# Mutations in a nanobody designed against a bacterial GNAT family acetyltransferase

Target, a bacterial GNAT family acetyltransferase: MWPEMDLDYVKLKDDDEGTHFGLFEGEQLIAVVSLFVNGEEAQFRKFATLTSHQNRGYGSRLLTYMLGEAERSGVKRIYCNARSGKASFYEKFGFTVTEQTFAKGGKDYIVMERFFEAS

Starting nanobody, numbered sequentially along the chain: QVQLQESGGGLVQAGGSLRLSCTTSGLTDDIDYISWFRQAPGEEREFVGAIELRRGRADYADSVKGRFTISRDNAKNTFYLQMNSLKTEDTAVYYCAADVRDRRRPGRLNLYWGQGTQVTVSS

All structures and binding effects described here were computed, and none was measured.

## R101L

The prediction for R101L was a gain in binding. In the binder's CDR3, leucine lay against the target's helical Y65, as arginine had, and binder R54 acquired a salt bridge to target E69. An aromatic ring probably suited a compact hydrocarbon better than a long, charged side chain. The variant became the parent sequence, the best design so far, which a trial replaced only by improving on it.

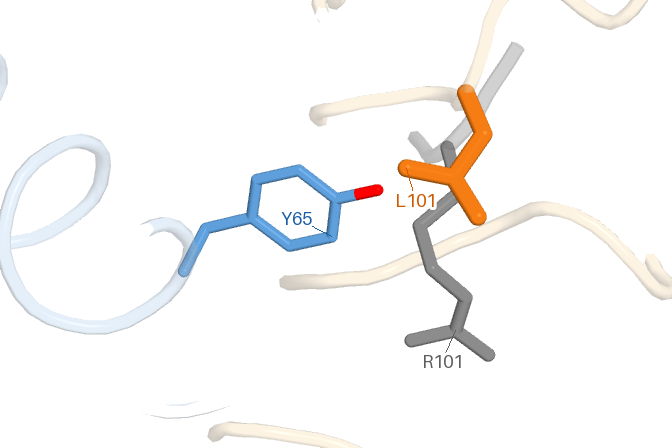
R101L beside target Y65, with the old side chain gray, the new one orange and target residues blue. Here and below, any dashes link polar atoms that lie close in one sampled model; the text follows the consensus of the predictions, so the two can differ.

## D99N and L111E

With D99N and L111E, the interface was predicted to bind far worse. No reliable pose emerged. In the parent's CDR3, D99 had formed a salt bridge with target R61, while L111 had hydrogen-bonded through its backbone to target F24 and rested against E25 and Y58. Either neutralizing the aspartate or placing an acid beside E25 could have been responsible.

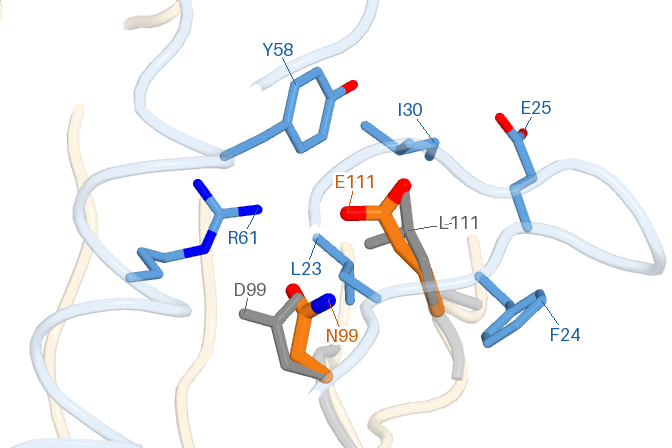
D99N and L111E laid onto the parent's pose, near target F24, E25, Y58 and R61.

## R55G

Introduced into the parent sequence, R55G impaired predicted binding. The CDR2 arginine had paired with E71 on the target helix, whereas glycine made no lasting contact, suggesting that this salt bridge contributed.

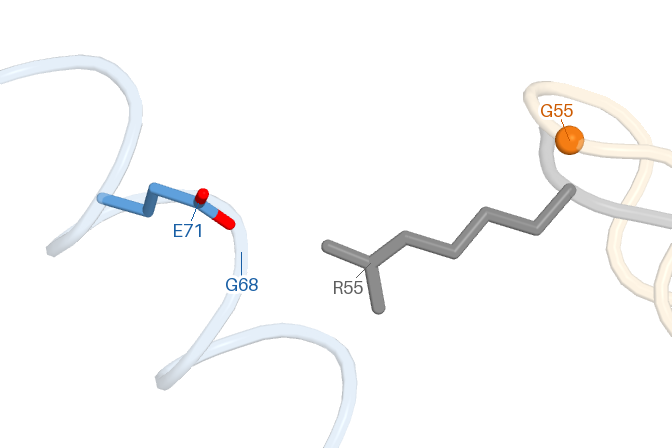
R55G near target G68 and E71.

## G107F

The G107F variant was predicted to associate far less readily than its parent. This CDR3 position kept its backbone hydrogen bond to target G22, and the new ring met target T19 and F21. However, the binder shifted, separating framework F37 from target Y58, and framework E44 and F47 from target R56. The ring apparently could not fit without displacing the binder.

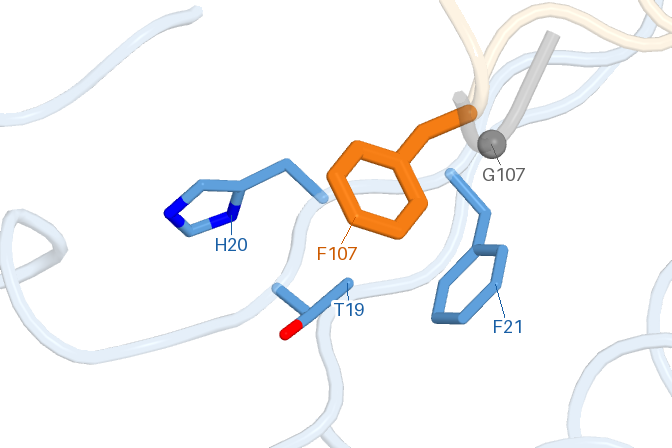
G107F beside target T19, H20 and F21.

## N110M

Following N110M, the complex showed greatly impaired computed binding. The CDR3 asparagine had only grazed target F24. Methionine packed against F24 and G26, but the pose moved and the same framework contacts with Y58 and R56 disappeared.

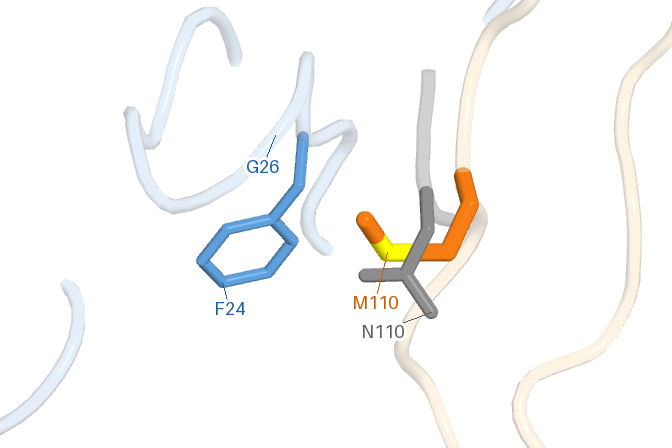
N110M beside target F24 and G26.

## N110S

N110S severely undermined the modelled interaction. Serine brushed target F24 much as asparagine had, although binder R54 lost its bridge to target E69. Since a small replacement also fared badly, bulk alone could not explain this position's sensitivity.

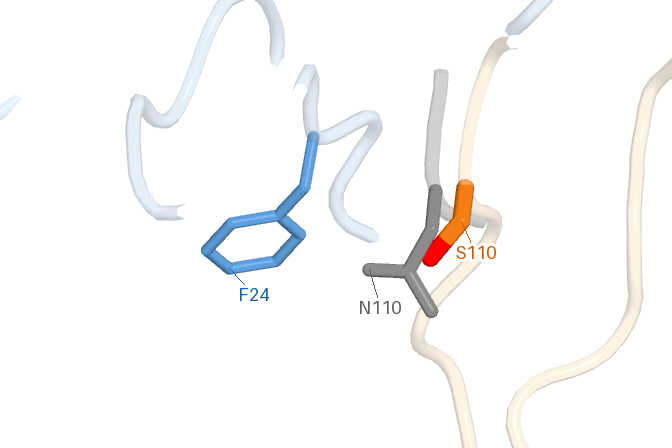
N110S beside target F24.

## S35D

The prediction for S35D was a large loss. The CDR1 serine had scarcely reached target R61, and aspartate formed a salt bridge with it. Binder R108 also gained a bridge to target E27, but binder E44 and R54 lost theirs to R56 and E69. Another acid at R61, already paired with binder D99, may have disturbed the surrounding charge network.

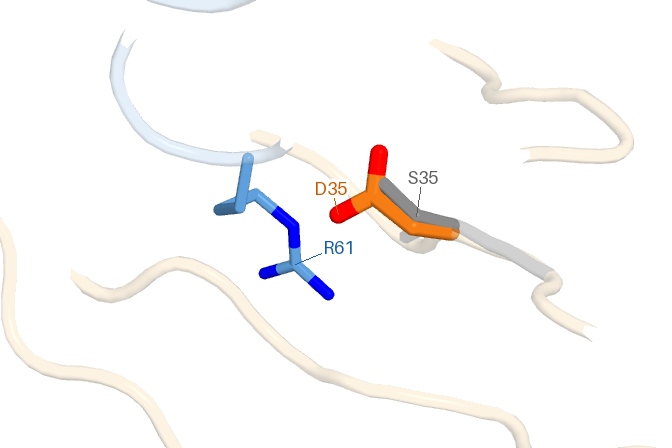
S35D beside target R61, with the old binder laid onto the new pose.

## R55T and L101D

With R55T and L101D, the interface was expected to bind far worse. Threonine gave up the salt bridge to target E71, and aspartate replaced packing against target Y65 with a hydrogen bond. The pose shifted, and binder R54 parted from target E69. Both mutations plausibly cost something, but their shares were not separated.

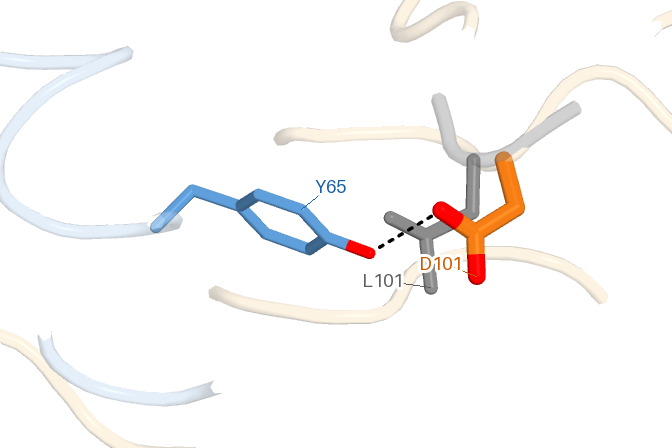
L101D beside target Y65.

## D99L

Placed in the parent sequence, D99L weakened predicted binding. Leucine packed against target L23 but abandoned the salt bridge to R61, and the bridge between binder R54 and target E69 also lapsed. Hydrophobic contact seemingly did not repay the lost charge pairing.

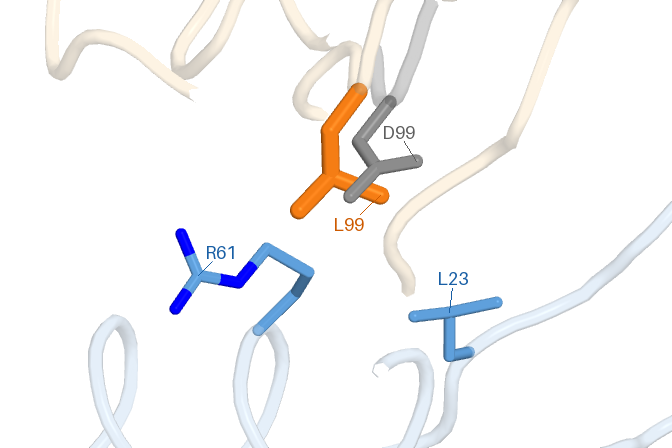
D99L between target L23 and R61.

## E52D and D102N

The variant carrying E52D and D102N was predicted to associate far less readily. Either acid at CDR2 position 52 only skimmed target T64, and neither residue at CDR3 position 102 held a contact. The binder nevertheless moved, and its R108 lost a hydrogen bond to the backbone of target G26. The mutated residues' contacts did not explain the loss.

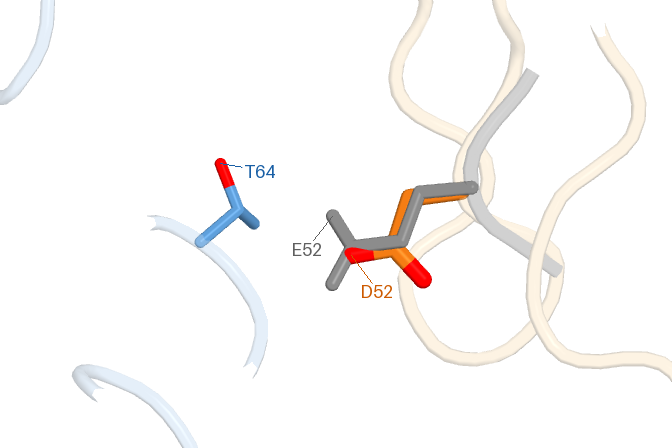
E52D near target T64.

## P106D

Following P106D, computed binding was greatly impaired. The CDR3 proline had lightly touched target V10, whereas aspartate found no stable partner. The pose changed and the framework lost its contacts with target Y58 and R56, perhaps because proline's rigidity had held the loop in shape.

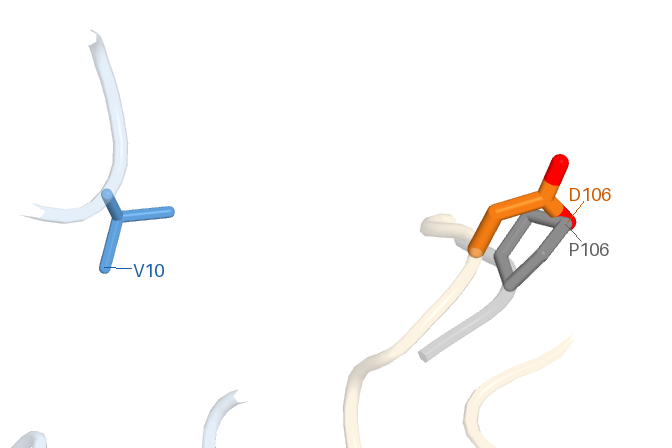
P106D near target V10.

## R54S

R54S severely undermined the predicted interaction. The CDR2 arginine had bridged to target E69 despite lying near the positive R72, which serine merely grazed. The binder shifted, and its F47 and L111 lost packing against target R56 and E25, respectively. The bridge appeared to be worth more than relief from repulsion.

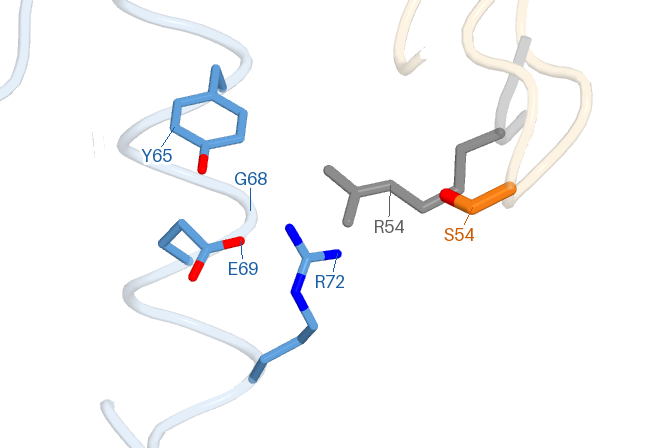
R54S near target Y65, G68, E69 and R72.

## R108S

The prediction for R108S was a large loss. Serine preserved this CDR3 position's contact with target F24, but the hydrogen bond to the G26 backbone was lost and the pose shifted. That bond may have helped to position the loop, although the damage could also have been particular to serine.

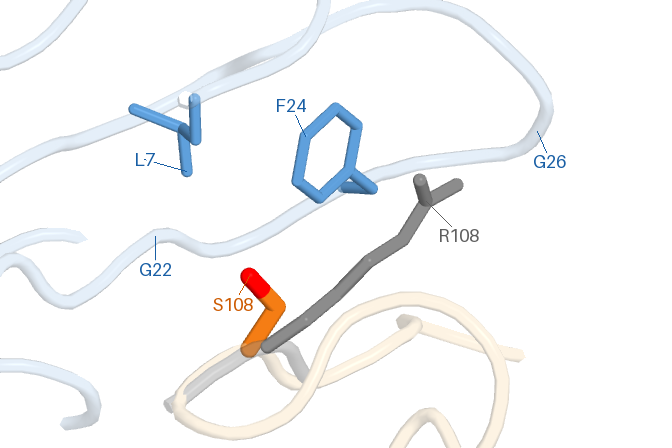
R108S near target G22, F24 and G26.

## R54E and N110S

With R54E and N110S, the interface was modelled to bind far worse. Glutamate could not pair with target E69 and made no persistent contact, while serine remained at the edge of target F24. The binder moved, losing its original framework contacts with target Y58 and R56. N110S alone had already caused a large loss, so the cost of the charge reversal was unresolved.

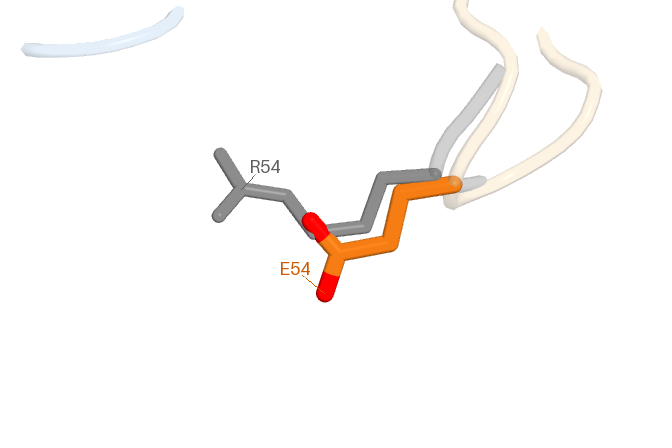
R54E with the old binder laid onto the new pose, and no target residue close enough to be drawn.

## Y33R and R55T

Introduced together, Y33R and R55T greatly impaired predicted binding. The CDR1 tyrosine had lain against target R61 and T64; arginine retained only T64, possibly repelled by R61. Threonine again forfeited the bridge to target E71, and the pose shifted. Neither mutation could be blamed individually.

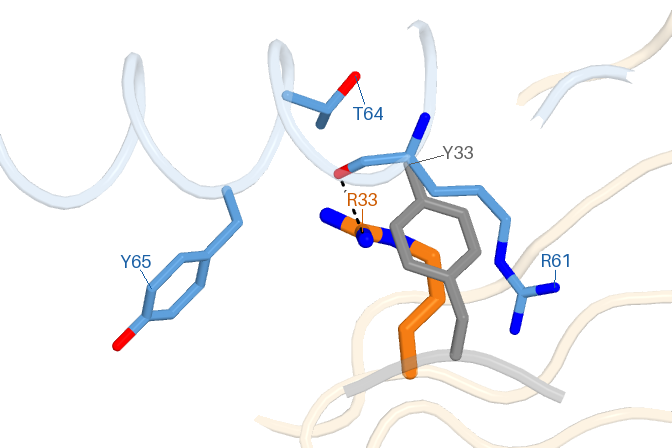
Y33R near target R61, T64 and Y65.

## N110L

The N110L variant was predicted to associate far less readily than its parent. Leucine hardly touched target F24, and binder F47 lost contact with target R56. With methionine, serine and leucine all unfavorable, asparagine probably supported the conformation of CDR3, a role that its target contacts would not reveal.

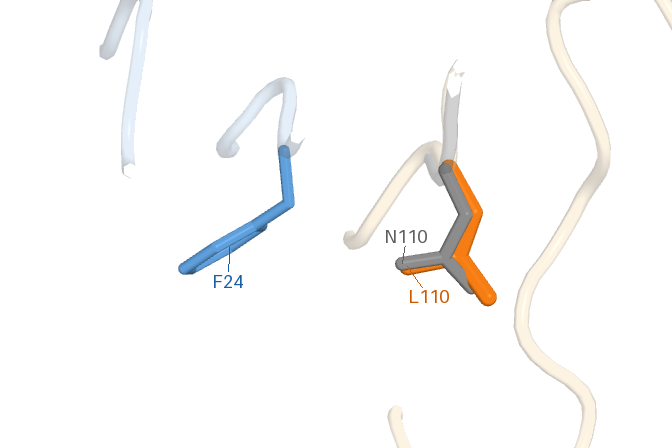
N110L beside target F24.

## D32L and R108A

Following D32L and R108A, computed binding was essentially unchanged, and the parent was retained. In CDR1, leucine packed against target Y65, which aspartate had barely reached. Alanine kept the contact with target F24 but lost the hydrogen bond to G26. A gain at position 32 may have offset a loss at 108, or alanine may simply have been better tolerated than serine.

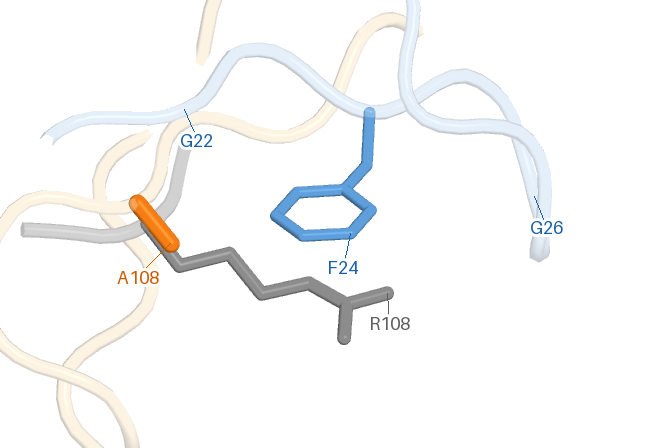
R108A near target G22, F24 and G26.

## D32I and Y33F

D32I and Y33F reinforced the predicted interaction, and both were carried forward. Isoleucine turned a marginal contact with target Y65 into packing, while phenylalanine preserved tyrosine's contacts with target R61 and T64. A more hydrophobic CDR1 probably suited this helix face, although neither mutation was tested alone.

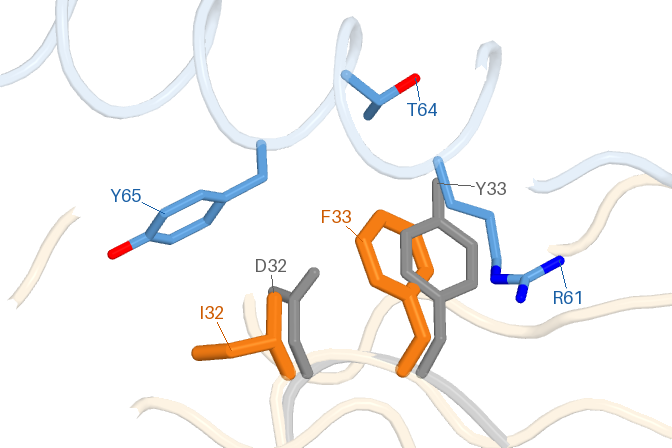
D32I and Y33F beside target R61, T64 and Y65.

## The resulting design

The best design combined D32I, Y33F and R101L. It was predicted to bind far better than the starting nanobody, with a confidently modelled interface.

Final sequence: QVQLQESGGGLVQAGGSLRLSCTTSGLTDDIIFISWFRQAPGEEREFVGAIELRRGRADYADSVKGRFTISRDNAKNTFYLQMNSLKTEDTAVYYCAADVLDRRRPGRLNLYWGQGTQVTVSS

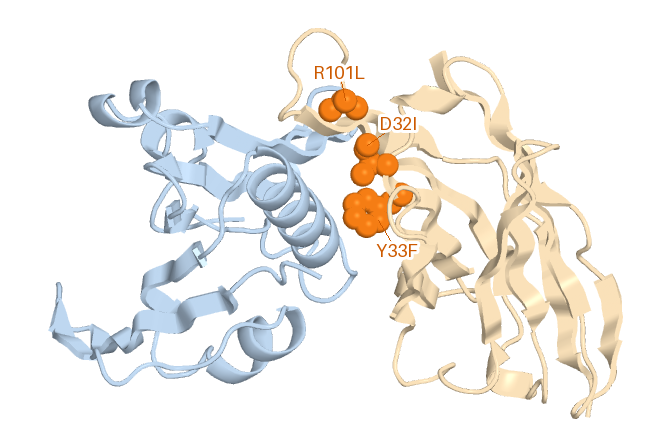
The whole final complex, with the target pale blue, the binder pale orange and the side chains that differ from the start as orange spheres.

## What the target favors in a binder

The predictions favored hydrophobic side chains against the target helix, with aliphatic residues at binder positions 32 and 101 meeting Y65 and an aromatic ring at 33 meeting R61 and T64. Around them, they favored complementary charges: binder D99 for target R61, R54 for E69 and R55 for E71.

Along the target strand, binder G107, L109 and L111 supplied backbone hydrogen bonds to G22 and F24, and the leucines added packing. The models favored keeping G107 small and retaining P106 and N110, probably for loop shape; R108 was the safer choice at its position, though not clearly essential. In the framework, binder F37 rested on target Y58, while E44 and F47 engaged target R56.

The predictions argued against removing the established salt bridges, adding an acid at binder position 35, or adding bulk at 107 and 110. New local contacts did not compensate when the wider interface was disturbed.